Nanobody mutants against a DUF2963 domain-containing protein

The target was a DUF2963 domain-containing protein from Candidatus Phytoplasma solani.

Target sequence: MVRPLKTINNQRRIKKMQKAKEYQTINYQSDGKTINFIEEFDPSTDKPVKTTFYQSDGTTVDYISEFDPSTRKIVKVTNFQQDGTTVDSISDFDPSTGKKVKTINYRSDGTIIDIFNF

Starting nanobody, numbered sequentially like the target: QVQLVESGGGLVQAGGSLRLSCAASGYTLSDYAMGWFRQAPGKEREGVAAMYWSDGSTLYADSVKGRFTISRDKGKNTVYLQMDSLKPEDTATYYCAAEDAVSPRRSRPHWGQGTQVTVSS

The predicted pose of the binder on its target:
Amino acid sequence: MVRPLKTINNQRRIKKMQKAKEYQTINYQSDGKTINFIEEFDPSTDKPVKTTFYQSDGTTVDYISEFDPSTRKIVKVTNFQQDGTTVDSISDFDPSTGKKVKTINYRSDGTIIDIFNF
Amino acid sequence: QVQLVESGGGLVQAGGSLRLSCAASGYTLSDYAMGWFRQAPGKEREGVAAMYWSDGSTLYADSVKGRFTISRDKGKNTVYLQMDSLKPEDTATYYCAAEDAVSPRRSRPHWGQGTQVTVSS
């Protein structure tokens, strides 16, 4: 009874094609092992949509930048507290100028400290 | 440590003018936006005018366009709010504020203590 080599190769190809459709790149720190940041791309335009920056441990989120796909400028930044899960601040940027226009600052319990609207 | 000191508030009749000043100390403003906010009793604090220090570009609330002008003196690290054609609805506590407007990293806005503007009819 012959093993179906095509089946094994097809599963590897499918996984490879699925990963290419879910397009992202991993950037490492100088040790080549610890994650510095991950970039996510829109597969239809090949343009960046989101970058996740990690703390020095390579596993705890520091902040997330989101991009306007047409201008490629930052439109939103979410900063996390040291735990990597509690939101510390959210800032909005004007995609035409790249300038910050709003920041909401949060306490650790999720209540708002203040809102800065330009 | 950033400190903001407002001055220039007061009582004025409708149609009059006032000029607010806000002096900043303790930091370099090149990446900052500075602006004016106001809060009347029982209302939410609202943005009035802002200036981006890097290029001098400005933003105004629709309610004050054509009546209020934000300006700066770079040598004194000071922003001004010239308020002309004042109306009773402009009555509020006016706050100066500054925030890093360029860096994607976390920053906290700095607030002054506020100066009262009262416009009588």
């Amino acid at each position: 009874m012959v093993r179906p080599l095509k089946t094994i190769n097809n599963q590897r190809r499918i996984k490879k094609m699925q990963k290419a459709k879910e397009y992202q790149t991993i950037n490492y720190q100088s040790d080549g092992k610890t994650i510095n940041f991950i970039e996510e791309f829109d597969p239809s335009t090949d343009k960046p949509v989101k970058t996740t920056f990690y703390q020095s441990d390579g596993t705890t989120v520091d902040y997330i930048s989101e991009f306007d796909p047409s201008t490629r400028k930052i439109v939103k930044v979410t900063n996390f507290q040291q735990d990597g899960t509690t939101v510390d601040s959210i800032s909005d940027f004007d995609p035409s100028t790249g300038k910050k226009v709003k920041t909401i600052n949060y306490r650790s319990d999720g209540t708002i400290i203040d809102i800065f609207n330009f | 440590q950033v400190q903001l000191v407002e001055s220039g508030g007061g009582l004025v009749q409708a149609g009059g003018s006032l000029r607010l000043s806000c002096a900043a100390s303790g930091y370099t403003l090149s990446d900052y936006a500075m602006g004016w906010f106001r809060q009347a009793p029982g209302k939410e604090r609202e943005g009035v005018a802002a200036m981006y220090w890097s290029d001098g570009s400005t933003l105004y609330a629709d309610s004050v366009k054509g009546r209020f002008t934000i300006s700066r003196d770079k040598g004194k690290n000071t922003v001004y709010l010239q308020m002309d054609s004042l109306k009773p609805e402009d009555t509020a506590t006016y706050y100066c504020a500054a925030e890093d407007a360029v860096s994607p990293r976390r920053s906290r806005p700095h607030w002054g203590q506020g100066t009262q503007v009262t416009v009588s009819s």

All structures and effects described here were predicted, and none was measured.

1. R108H changed the binder's CDR3, where Arg108 had no assignable contacts because the starting design lacked a reliable pose. The mutant ranked far higher and became the running best. His108 only grazed target Arg107 and Ile112, too little to explain the gain.

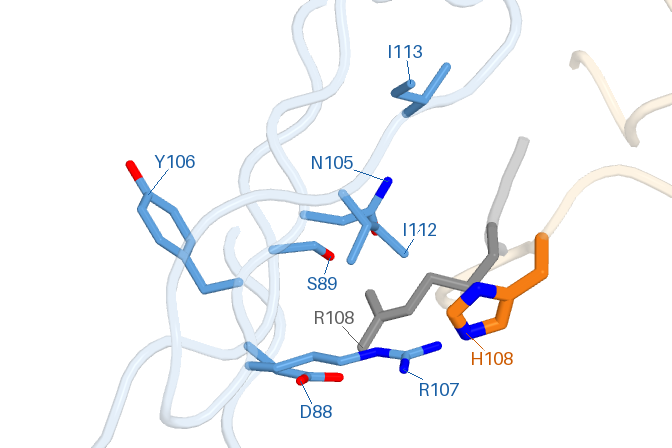
R108H near target Arg107 and Ile112, with the old side chain gray, the new one orange and target residues blue. Dashes in these pictures mark polar contacts in a single prediction; only those that persist from model to model count as bonds in the text.

2. Y52R/P104V replaced CDR2 Tyr52, which packed against target Lys99 and Phe116 and hydrogen-bonded to the Lys100 backbone, and CDR3 Pro104, which lay against target Tyr63, Ile74 and Val77. The pair was computed to be strongly unfavorable. No dependable pose remained, and the two effects could not be separated.

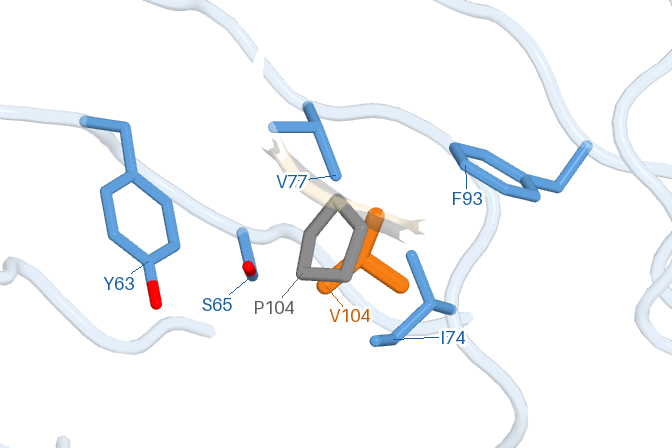
P104V with target Tyr63, Ile74 and Val77.

3. E99V/D100I removed two CDR3 acids. Glu99 had packed on target Ile115 and Phe116 and hydrogen-bonded to the Ile115 backbone, close to the like-charged Asp114; Asp100 had brushed target Lys100 and Phe116. This mutant ranked far lower and could not be placed reliably. Valine's inability to supply the side-chain hydrogen bond may have contributed.

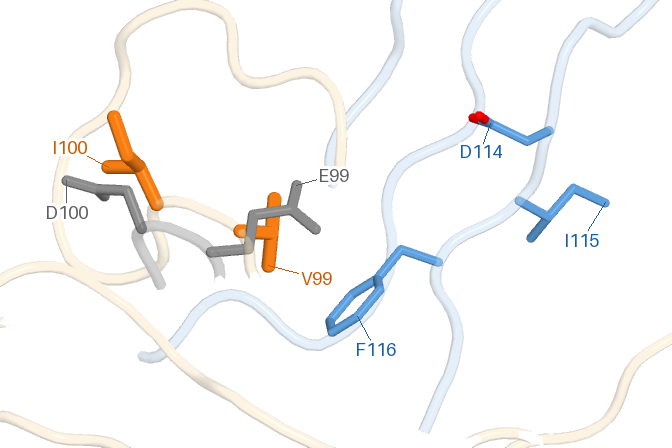
E99V/D100I with target Asp114, Ile115 and Phe116.

4. D100S altered only Asp100, with its marginal contacts to target Lys100 and Phe116. The result was computed to be highly unfavorable, leaving no credible pose. Such light contacts did not account for this, although the acid may have helped shape the loop in this background.

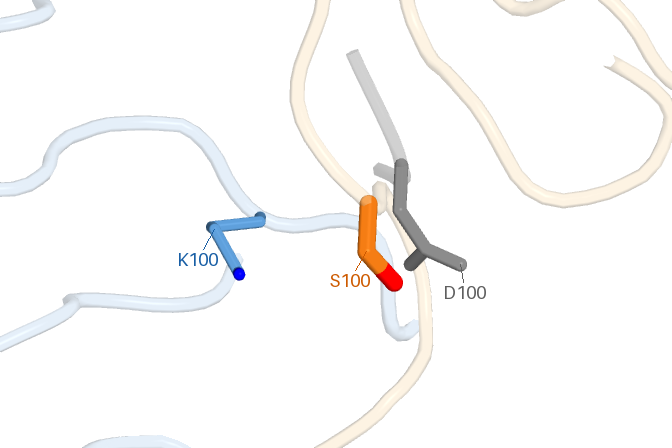
D100S beside target Lys100.

5. E99Y put an aromatic ring in place of Glu99, which had contacted target Ile115 and Phe116 near Asp114. The mutant ranked much lower. Binder Tyr99, Phe37, Pro109 and Trp111 packed on target Phe116, but Ala33 left it, and Phe37 lost target Ile113 and Ile115. Relieving the charge repulsion apparently did not repay these losses and the missing hydrogen bond.

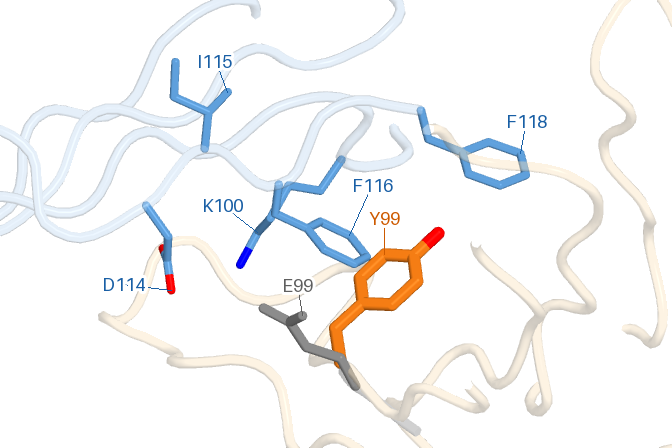
E99Y with target Asp114, Ile115 and Phe116.

6. P104V alone replaced the proline resting on target Tyr63, Ile74 and Val77. It was computed to be very unfavorable, with no trustworthy pose, and so could have accounted for the result of mutant 2. In this background, the loop may have depended on proline's rigidity.

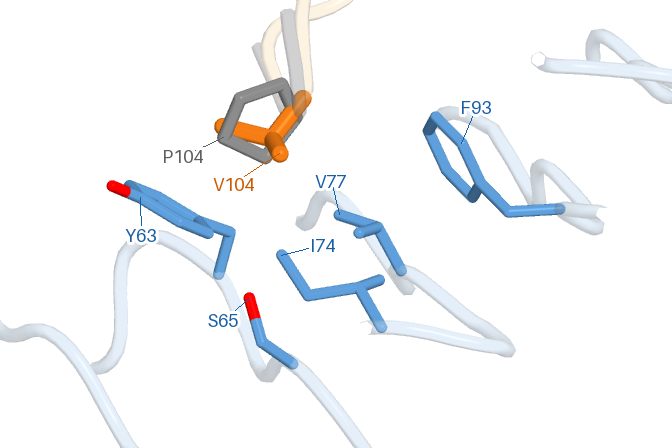
P104V among target Tyr63, Ile74 and Val77.

7. G35F/Y52R/E99Y changed CDR1 Gly35, which scarcely reached target Ile115, along with Tyr52 (on target Lys99, Lys100 and Phe116) and Glu99 (on target Ile115 and Phe116). The combination ranked higher and became the running best. In a shifted pose, Phe35 and Tyr99 both packed on target Phe116 and Phe118, while Tyr99 also met target Thr103 and hydrogen-bonded to Asn105. Arg52 kept the bond to the target Lys100 backbone, despite the like charge of nearby Lys99. Since E99Y alone had ranked far lower, tyrosine seemed to need one or both accompanying mutations, plausibly to form an aromatic cluster.

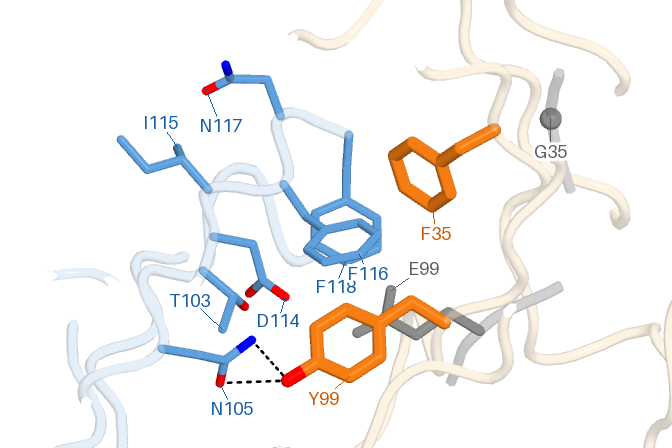
G35F and E99Y with target Thr103, Asn105, Phe116 and Phe118.

8. F35Y/R105T/R106W altered Phe35, on target Phe116 and Phe118, and two CDR3 arginines. Arg105 had formed a salt bridge with target Asp62 and packed on Tyr63; Arg106 had paired with target Asp88 and contacted Asn79. The mutant ranked far lower and had no reliable pose. Losing both salt bridges was a likely cause, though a hydroxyl among the phenylalanines could also have interfered.

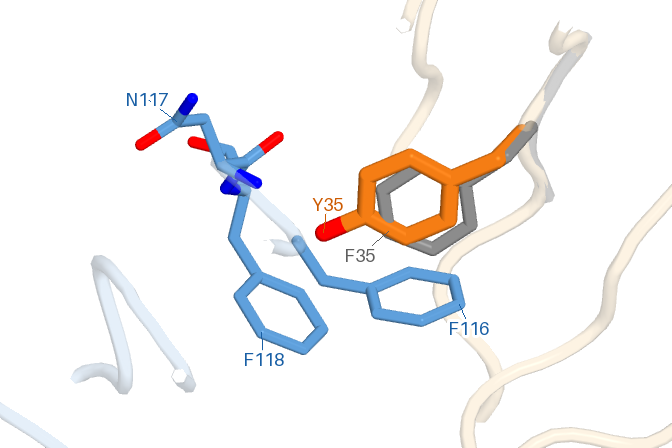
F35Y with target Phe116, Asn117 and Phe118.

9. A33E/D100R/R105S replaced CDR1 Ala33, on target Phe118; Asp100, whose backbone bonded to target Lys100; and Arg105, on target Asp62 and Tyr63. The set was computed to be strongly unfavorable, and the pose became uncertain. An acid against a nonpolar ring, a positive charge near lysine and a lost salt bridge were all possible causes.

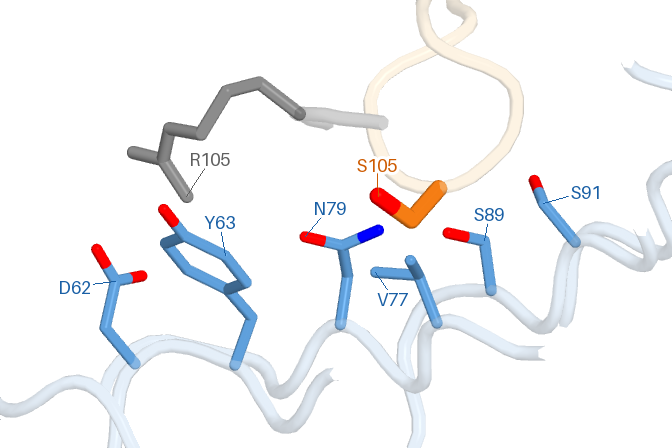
R105S with target Asp62 and Tyr63.

10. F35G/Y99K/D100S changed Phe35 and Tyr99, both on target Phe116 and Phe118, and Asp100, backbone-bonded to target Lys100. Compared with the running best, it ranked much lower. No convincing pose survived, consistent with removal of both rings from the aromatic cluster, although no single mutation could be blamed.

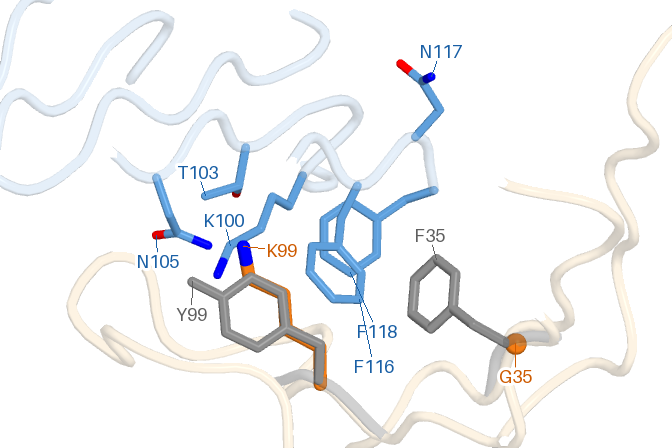
F35G and Y99K with target Asn105, Phe116 and Phe118.

11. A33G/P104V replaced Ala33, on target Phe118, and Pro104, on target Ile74 and Val77. The pair was computed to be favorable and became the running best. Gly33 barely reached target Phe118, Val104 packed on target Val77, and binder Asp100 gained a salt bridge to target Lys100. The shifted pose or the room left by glycine may have accommodated the valine, which had been costly earlier.

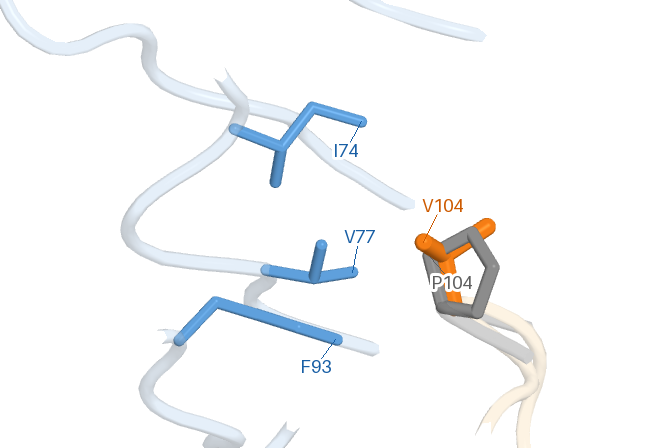
P104V with target Ile74, Val77 and Phe93.

12. D100S/S103R changed two CDR3 residues whose backbones bonded to target Lys100, with Asp100 also forming the salt bridge. The mutant ranked about level, and the running best was retained. Both backbone bonds persisted, binder Ala101 added another to the same lysine, and binder Ala97 packed on target Phe116. These gains may have offset the lost salt bridge.

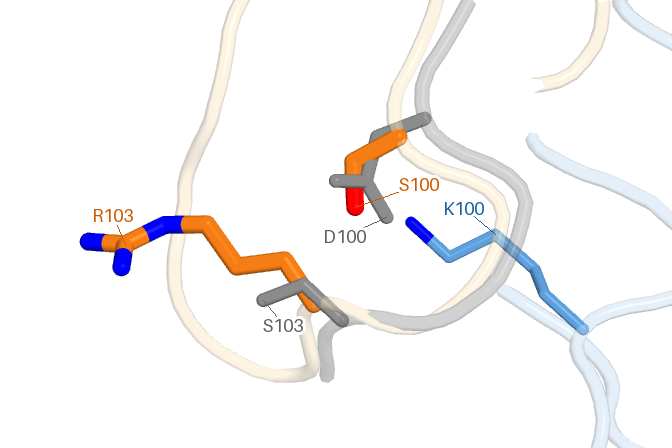
D100S/S103R beside target Lys100.

13. S103R alone replaced the serine whose backbone bonded to target Lys100. This was computed to be highly unfavorable. The pose moved and Arg103 found no stable partner; binder Asp55 lost its salt bridge to target Lys99, and Tyr99 left target Thr103 and Asn105. Given mutant 12, arginine's effect appeared to depend on the surrounding loop.

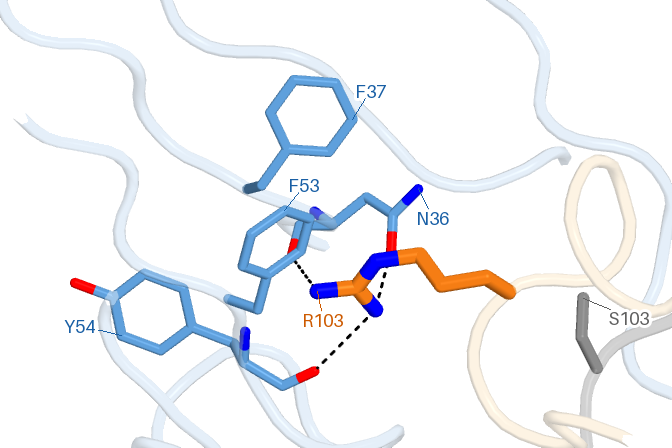
S103R with target Asn36, Phe37, Phe53 and Tyr54, the two binders superimposed.

14. Y99W/A101L enlarged Tyr99, which contacted target Thr103, Asn105, Phe116 and Phe118, and CDR3 Ala101, on target Phe118. The mutant ranked lower. Trp99 spread across target Lys100 to Thr103 and Phe116 to Phe118, hydrogen-bonding to Thr103 instead of Asn105, while Leu101 stayed on Phe118. Binder Arg52 lost its hold on target Lys99 and Lys100, suggesting that the added bulk displaced useful contacts.

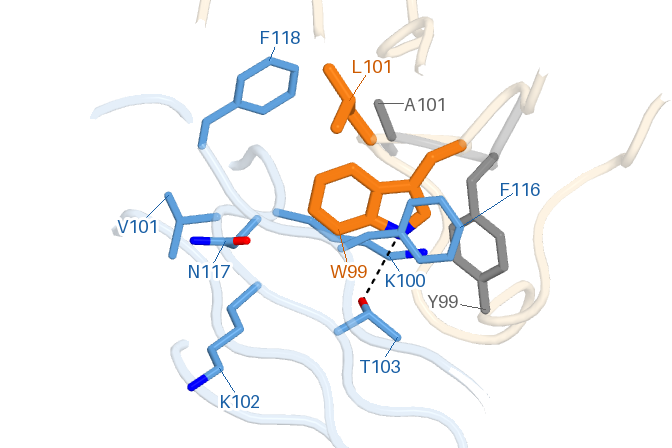
Y99W/A101L with target Lys100, Thr103, Phe116 and Phe118.

15. S103H/R105S replaced Ser103, backbone-bonded to target Lys100, and Arg105, which engaged target Asp62 and Tyr63. It ranked far lower and gave no dependable pose. As in mutants 8 and 9, loss of the Arg105 salt bridge was a plausible cause, but was not isolated.

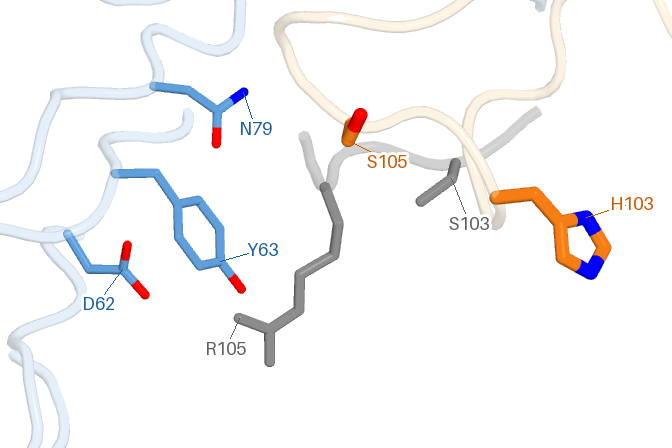
R105S and S103H with target Asp62, Tyr63 and Asn79.

16. S103R/H108R changed Ser103, backbone-bonded to target Lys100, and reverted His108, which by then had no persistent target contact. The pair was computed to be favorable and became the running best. Arg103 kept the backbone bond, while Arg108 had no lasting partner. Binder Arg52 moved from target Lys99 to Phe118, Ser54 replaced Asp55 as a polar partner of that lysine, and Ala97 packed on target Phe116. Comparison with mutant 13 indicated that H108R made Arg103 acceptable, perhaps through loop conformation.

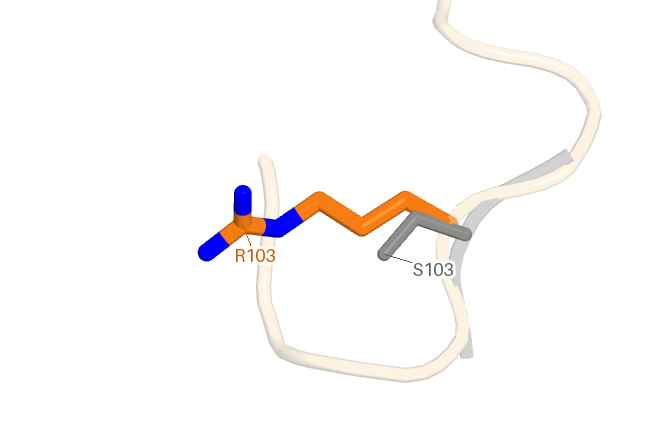
Close-up of S103R, with no target residue near enough to be drawn.

The best design overall was mutant 16, which carried A33G/G35F/Y52R/E99Y/S103R/P104V. It ranked far higher than the starting design and had a confidently predicted interface.

Final sequence: QVQLVESGGGLVQAGGSLRLSCAASGYTLSDYGMFWFRQAPGKEREGVAAMRWSDGSTLYADSVKGRFTISRDKGKNTVYLQMDSLKPEDTATYYCAAYDAVRVRRSRPHWGQGTQVTVSS

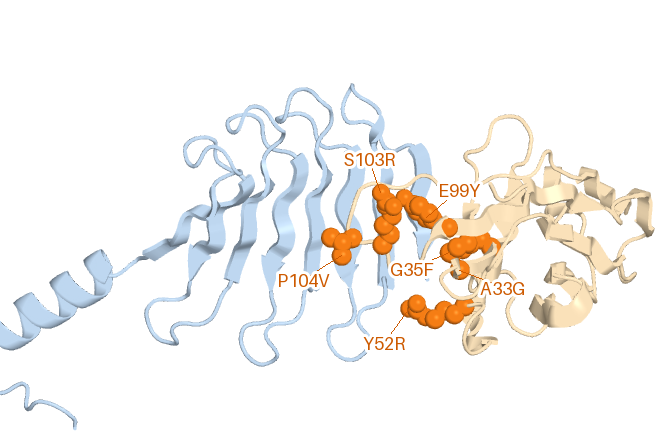
The final complex, with the target pale blue, the binder pale orange and side chains differing from the start as orange spheres.

The predictions favored an aromatic cluster around target Phe116 and Phe118, built from binder Phe35 and Tyr99 and supported by framework Phe37 and Trp111, with the Tyr99 hydroxyl reaching target Asn105. Binder positions 100, 101 and 103 held target Lys100 through their backbones, while Arg52 bonded to its backbone and Ser54 to target Lys99. Further along CDR3, the models favored a compact nonpolar residue at 104 against target Tyr63, Val77 and Phe93, then arginines at 105 and 106 to pair with target Asp62 and Asp88.

Changes to avoid, on these predictions, were removing the aromatic pair, enlarging positions 99 and 101 together, and replacing the salt-bridging arginines, although each was tested only in combination. Tyr99, Arg103 and Val104 were each unfavorable when introduced alone, and were favored only alongside other mutations.